# A minibinder against an HTH merR-type domain-containing protein from Stappiaceae

Target sequence: MNDTLKKKLRFSDIVYGAGATPKAVRNWMQRKQIRLTTFETDGWREFNLLDVLLLALIRRMVDHGVSVEEASDIANVVVVGHGVAFNDQATAYRNLVRFSGQNLILWRSIADWKFQVLDLAKTEANDLPPCFVCLSLEEISASAIERAVIGSEGERLDDERQIAAALEKLIITIKDATPDRNDS

Starting design: SERRDKIIDNLEDRIDEALEKLESDEDIAEIILLLLILSILKGGDVADELFDLVEQNDLEAMIDYLAENVDEIIKDGPISKSTIFFLIFLFSLI

Here is the predicted structure of the unmutated complex.
């Protein structure tokens, strides 16, 4: 259990994590063009790591010419799932775990952007559109989370020693969650 | 080699099966461990010892191996920084 992993994030943290500009993100929020997991109640709010991921995906799609509203809809389907309530943790978790080997591909078809999540290395060329944008879900997520978490703690983005400490904490967390048992 | 490829293929199948049967937080920790191991095995030339532990399905020994070899895993590069932080993110959701 790591306080860093459950840290509440500020607006500046999620913007830095996503690599977006504060002005653009404020405009998107004010115009209600994007949908994050938190609701604004008093003009001020705290964000979470899912918000960072959503914003990072939105920013990357907008960079390739997807409209802000379309990018928000796609990001929410990809991260949260189409028609799936996040209160079904097992199903939502399966969806996110599969990011580990998968890509979001995007292509323009007549009037709309189309998208699909797939393992590009295992997909036949005949099953792909002739031209598409490919976004690595794992790398985009990892970069955004790293930036948001390290920046939100005030620590410098750092050398191998901090990465080693993160890996050690991950290993300890796995060990603590895995009961000592010998099922020979 | 063929042996290593078979071990990796079997590990991928194990992860897929564990995902379908996911019921508890202990199952999630096992899946994250196996994803970490898979990334290391696919990322470069690692010692046969880790392949042996995977083949034996000895989860505790795999955890101990990782803990004892953190610096080599990071410095010599079979696992990317991206993978480490993504797995940390997956834990943060539980």
């Amino acid at each position: 259990m790591n306080d860093t992993l459950k840290k509440k994030l500020r607006f500046s943290d999620i913007v830095y994590g996503a690599g977006a500009t504060p002005k653009a993100v404020r405009n998107w929020m004010q115009r209600k063009q994007i949908r994050l997991t938190t609701f604004e109640t008093d003009g001020w709010r705290e964000f979470n790591l899912l918000d960072v991921l959503l914003l990072a995906l939105i920013r990357r799609m907008v960079d390739h010419g997807v409209s802000v509203e379309e990018a928000s809809d796609i990001a929410n389907v990809v991260v949260v799932g189409h028609g799936v309530a996040f209160n079904d943790q097992a199903t939502a978790y399966r969806n996110l775990v599969r990011f580990s080997g998968q890509n979001l591909i995007l292509w323009r078809s007549i009037a709309d952007w189309k998208f699909q999540v797939l393992d590009l290395a295992k997909t036949e060329a005949n099953d792909l559109p002739p031209c598409f944008v490919c976004l690595s879900l794992e790398e985009i997520s990892a970069s955004a989370i790293e930036r948001a978490v390290i920046g939100s703690e005030g620590e410098r983005l750092d050398d191998e020693r901090q990465i080693a400490a993160a890996l050690e904490k991950l290993i300890i967390t796995i060990k603590d969650a895995t009961p000592d048992r010998n099922d020979s | 080699s063929e042996r290593r490829d078979k071990i990796i293929d079997n590990l991928e199948d194990r992860i897929d099966e564990a995902l379908e049967k996911l019921e508890s937080d202990e199952d999630i920790a096992e899946i994250i461990l196996l994803l970490l191991i898979l990334s290391i095995l696919k990322g470069g030339d690692v010692a046969d010892e880790l392949f042996d532990l995977v083949e034996q399905n000895d989860l505790e020994a795999m955890i101990d191996y990782l803990a004892e070899n953190v610096d080599e895993i990071i410095k010599d590069g079979p696992i990317s920084k991206s993978t480490i932080f993504f797995l940390i993110f997956l834990f943060s959701l539980i």

All structures and outcomes described here are predictions from a structural model and have not been verified by experiment.

## Helix 5 and the binder's tail

The first design carries T83K+F85I. Binder T83 hydrogen-bonds to target E138, while F85 packs on target E146 and I163. Computed against the starting design, the pair is positive for binding, and it becomes the working design. K83 forms a salt bridge with E138, and I85 lies against target A142, I145, E146 and L157. Either charge pairing or a better fit of the smaller side chain could explain the gain.

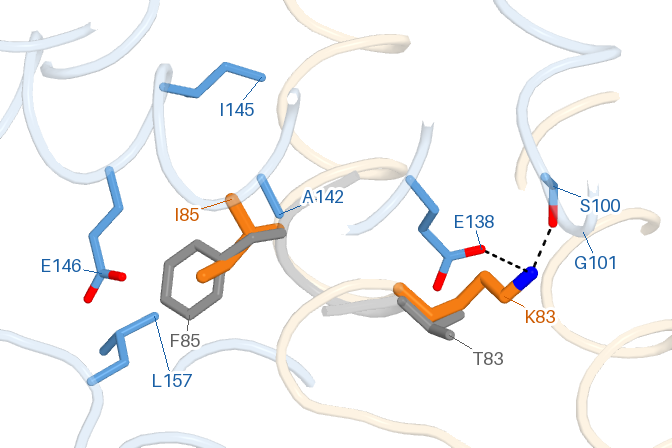
T83K and F85I near target E138, A142, I145 and E146, with old side chains gray, new ones orange and target residues blue. These views use one predicted model apiece and draw its polar contacts as dashes; the text follows the consensus of the predictions, so the two can differ.

In I84F+L90A+L93I, the original I84 touches target I163, L90 rests on target Y93, L96 and V97, and L93 makes a backbone hydrogen bond to target Q89. Our model suggests that these mutations severely hinder recognition, and they are dropped. No reliable bound arrangement emerges. Alanine may leave the hydrophobic patch uncovered, or phenylalanine may crowd its neighbors.

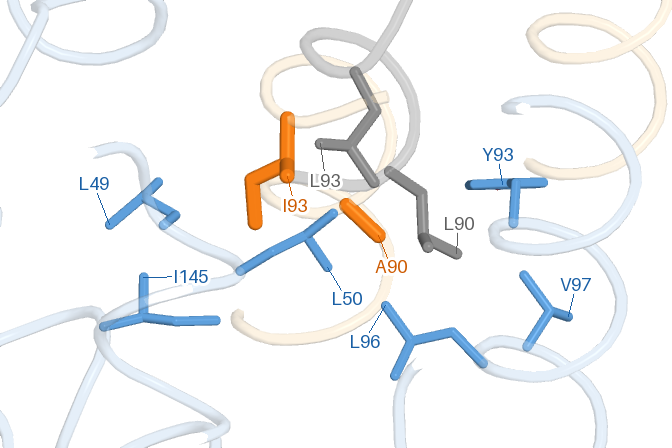
L90A and L93I with target L49, Y93, L96 and V97.

## The rim near the target's C-terminus

E60N removes the charge from a helix 4 residue that forms a salt bridge with target R181. In this binder, the mutation is not predicted to alter binding, and the working design stays. N60 only grazes target T178 through R181, so the salt bridge appears dispensable.

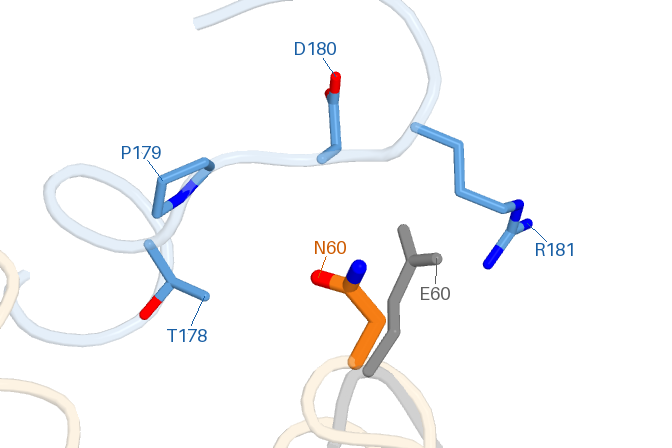
E60N beside target T178, P179, D180 and R181.

E26R+L93I changes two loop residues: E26, which touches target P179, and L93, with its backbone bond to target Q89. The variant is predicted to perform on par with the working design and is not adopted. R26 lies against target T178, and I93 against target T4, L5 and L49. Both positions seem accommodating, which points away from L93I as the cause of the earlier loss.

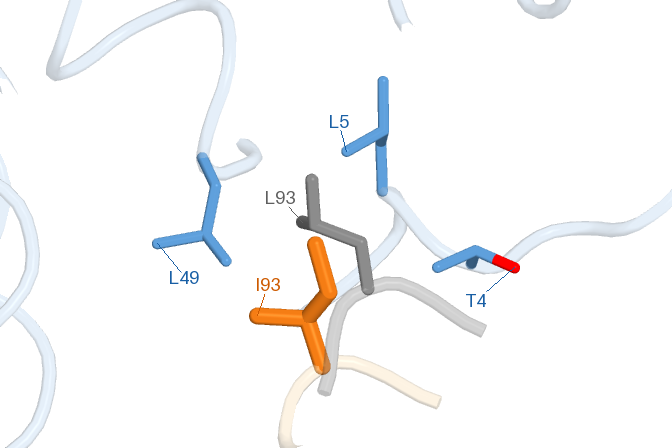
L93I near target T4, L5 and L49, with the old binder laid onto the new pose.

## The hydrophobic face and its charged borders

D16E+E60W+L90R alters the salt bridges from D16 to target R98 and from E60 to target R181, along with L90 on the target's Y93 patch. Predicted binding is greatly diminished, and the mutant is discarded. The model cannot place it with confidence. A charged arginine on a nonpolar patch is a plausible cause, though the other mutations may contribute.

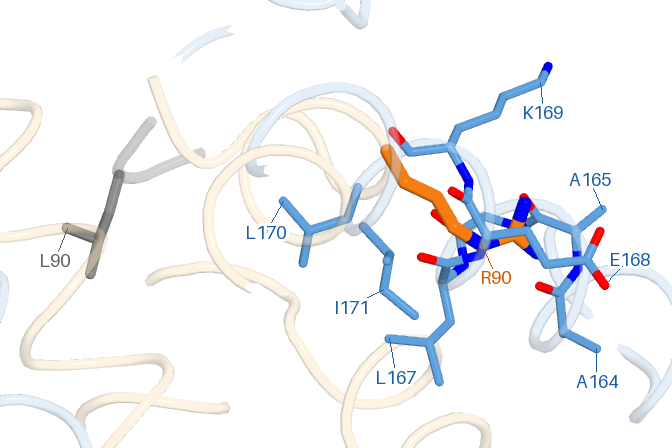
L90R with target A164 through I171, the variant laid onto the earlier design's pose.

L66Q+K83L replaces L66, which packs on target I171, and K83, the partner of target E138. Computed against the working design, the pair is strongly negative for binding and is set aside. Q66 still touches I171, but with a polar side chain. L83 keeps the backbone hydrogen bond to E138 and loses the salt bridge, while binder K81 loses its own to target D158. Both mutations probably match their surroundings less well.

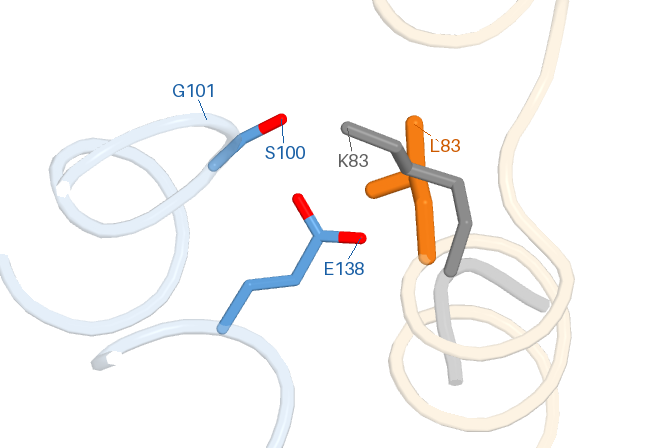
K83L beside target S100, G101 and E138.

L33A+L35F+L90M varies three leucines: L33 on target I174, L35 on target V97, and L90 on target Y93, L96 and V97. The model suggests that the combination hinders recognition, so the leucines stay. A33 scarcely reaches I174, F35 touches V97 and target S100, and M90 retains only Y93. Thinner packing at positions 33 and 90 may outweigh anything the phenylalanine adds.

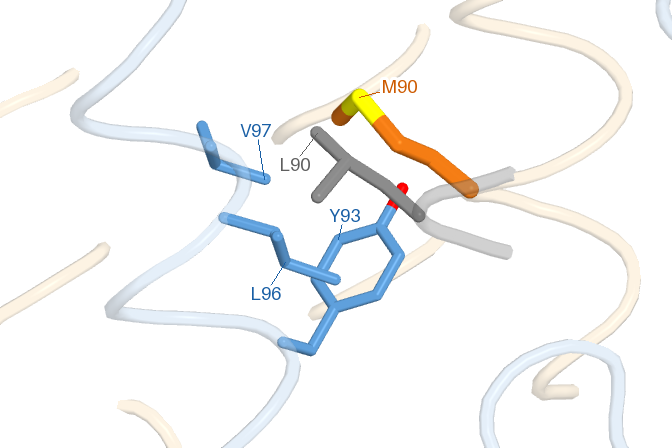
L90M with target Y93, L96 and V97.

E60D+S82L shortens the partner of target R181 and replaces a serine that hydrogen-bonds to target E139. In this binder, the pair leaves predicted binding about the same and is not kept. D60 loses the salt bridge and sits near the like charge of target D180, while L82 packs on target E139, A142 and S143. Neither polar link seems essential, although opposing effects could cancel.

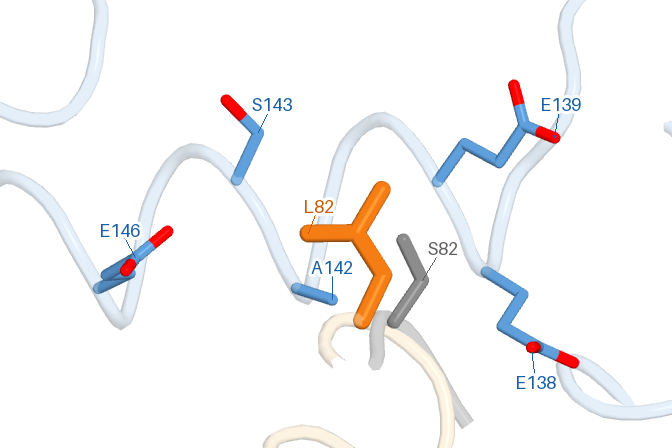
S82L near target E138, E139, A142 and S143.

In E20G+K42W+L90K, the original E20 brushes target R94, K42 sits near the like charge of target K122, and L90 covers the target's Y93 patch. The variant is predicted to perform far worse than the working design, which stands. G20 and W42 make no lasting contact, and K90 trades hydrophobic packing for a hydrogen bond to the backbone of target L96. That trade is probably costly, and glycine may also loosen helix 1.

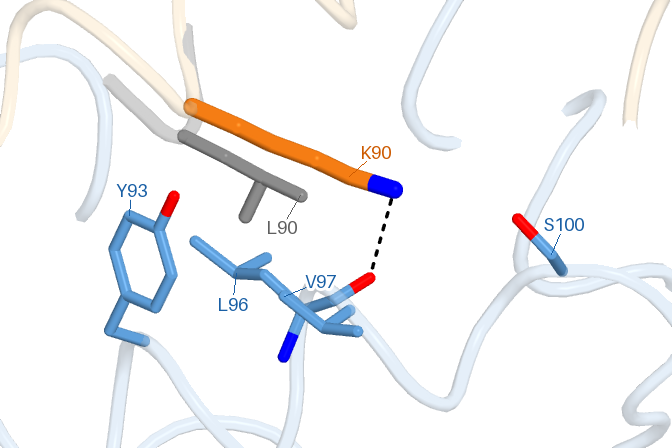
L90K with target Y93, L96, V97 and S100.

## Around target L170, E146 and K122

I88L rearranges a side chain that packs on target L5, A166 and L170. Predicted binding is enhanced, and this mutant becomes the working design. L88 touches target M1, K169 and L170. Binder L36 and L87 now reach L170 too, and F91 regains target I174. Leucine branches farther from the backbone than isoleucine and suits a helix better, which may let this cluster settle more closely.

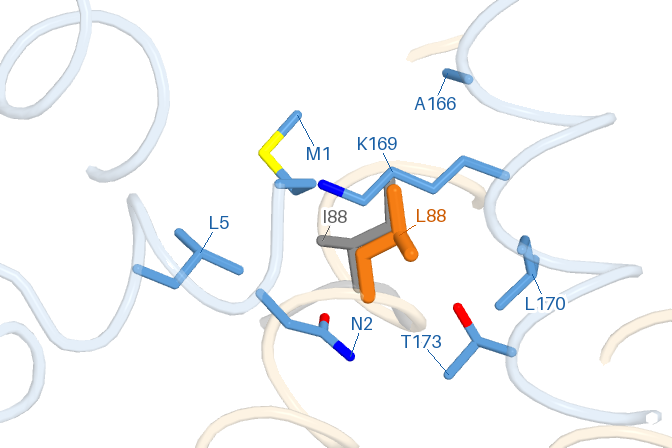
I88L among target M1, L5, A166, K169 and L170.

K81E reverses the charge of a residue that forms a salt bridge with target E146 and touches target Q162 and I163. Computed against the working design, it is negative for binding, so the lysine stays. E81 still packs on I163 but loses the hydrogen bond to Q162 and faces E146 with a like charge. Attraction has probably turned into repulsion.

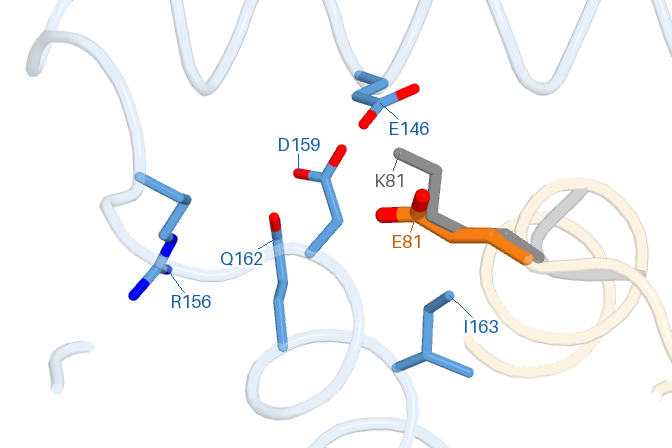
K81E near target E146, R156, Q162 and I163.

E12Q+L35A+D64H changes E12 and D64, which form salt bridges with target K122 and R181 respectively, and L35, which lightly touches target V97 and S100. Our model suggests that the set greatly hinders recognition, and it is dropped. None of the new residues holds a steady contact with the target. The lost charge pairs may be responsible, or alanine may weaken the binder's own packing.

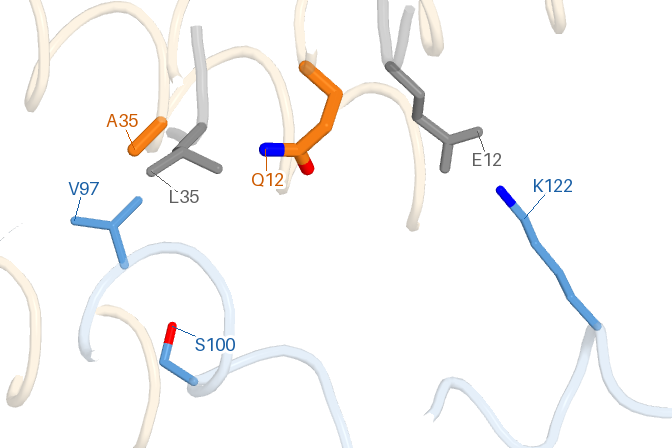
E12Q and L35A with target V97, S100 and K122.

## Around target Y93 and the target's N-terminus

In I28V+A29T+F86L, the original I28 touches target Y93, A29 touches target A177, and F86 spans target L96, F99, S100, E138 and S141. In this binder, the combination boosts predicted binding and becomes the working design. V28 adds target M1, T29 adds target I174, and L86 lies on E138, S141 and A142. Binder L22 also gains target M1, A90 and Y93. Smaller side chains at 28 and 86 may let the surfaces fit more closely, but no mutation can be credited alone.

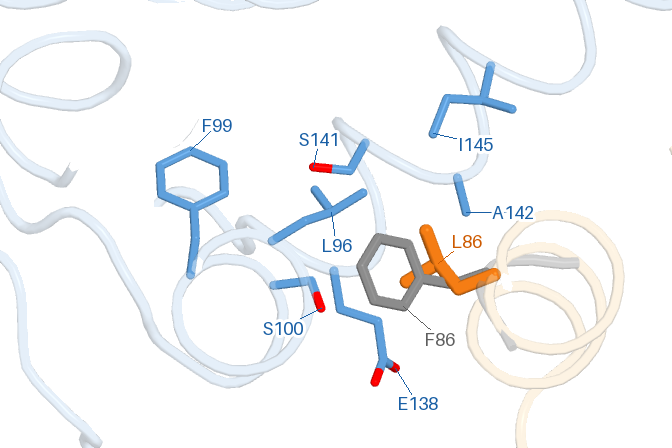
F86L with target L96, F99, S100, E138, S141 and A142.

S24W replaces a loop serine that hydrogen-bonds to target D88. The variant is predicted to perform worse than the working design, and the serine is retained. W24 only skims target M1, and binder L22 loses its contact there. The large ring apparently gives up a polar bond without finding a pocket.

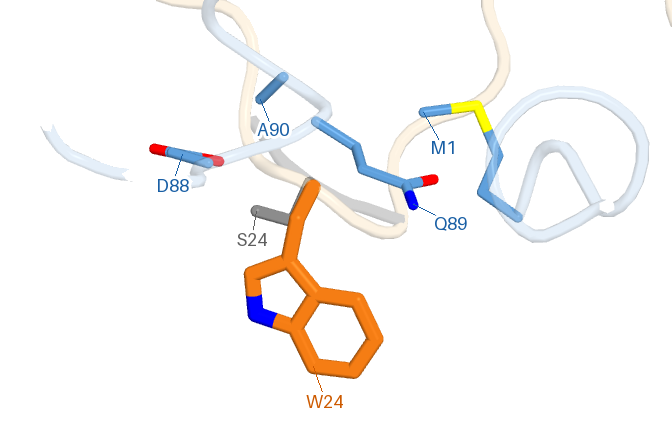
S24W near target M1, D88, Q89 and A90.

L90V shortens the leucine that packs on target Y93 and V97. Predicted binding is sharply diminished, and the mutation is not kept. V90 touches Y93 and makes a backbone hydrogen bond to target Q89, but no longer reaches V97. Binder L22 also leaves M1 and Y93, and the salt bridge from E12 to target K122 disappears. Since this mutation stands alone, it ties the loss to position 90. The patch seems to need leucine's particular reach and shape, consistent with the losses in designs carrying alanine, arginine, methionine or lysine there.

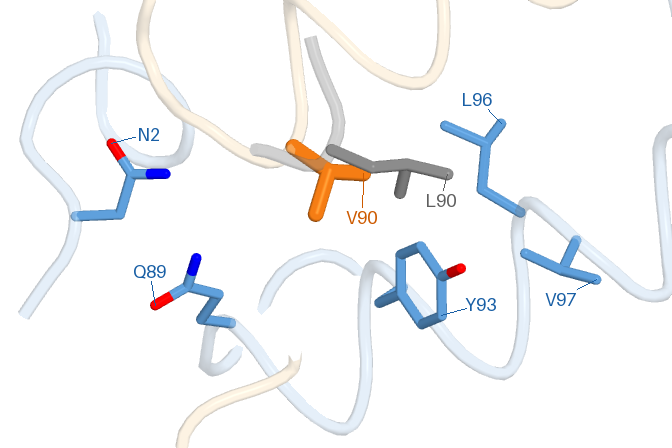
L90V with target Q89, Y93, L96 and V97.

## What this target wants

The best design carries I28V+A29T+T83K+F85I+F86L+I88L. It is predicted to bind far better than the starting design, with a confidently modelled interface.

Final design: SERRDKIIDNLEDRIDEALEKLESDEDVTEIILLLLILSILKGGDVADELFDLVEQNDLEAMIDYLAENVDEIIKDGPISKSKIILLLFLFSLI

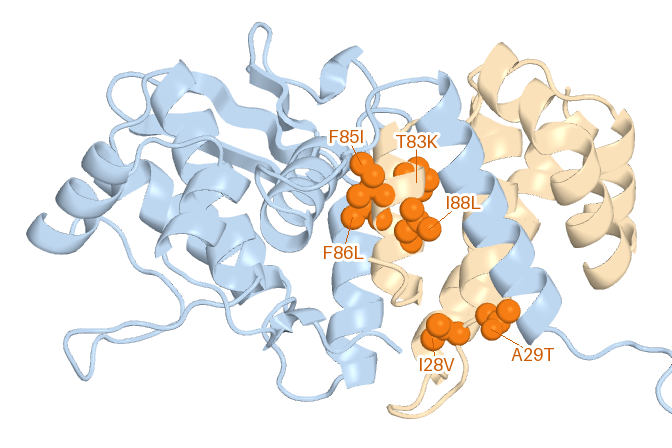
The final complex, with the target pale blue, the binder pale orange and side chains that differ from the start as orange spheres.

The predictions favor a broad hydrophobic face with well-fitted aliphatic side chains. Binder L90 belongs on target Y93 and V97, and L88 on target L170. Binder L33, L36, I63, L66, V70 and F91 cover the target helix bearing L167, I171 and I174. I85 and L86 near target A142 are favored over phenylalanines, and V28 and T29 accompany L86, though all were tested only in combination.

Around that face, the model favors lysine at binder 81 against target E146 and, less certainly, at 83 against target E138. It also favors a small hydrogen-bonding residue at 24 beside target D88, and possibly an acid at 12 opposite target K122. Binder positions 26, 60, 82 and 93 appear to tolerate some change. The changes to avoid are replacing L90, putting an acid at 81 or a bulky ring at 24, and probably making the leucines of the hydrophobic face smaller or more polar.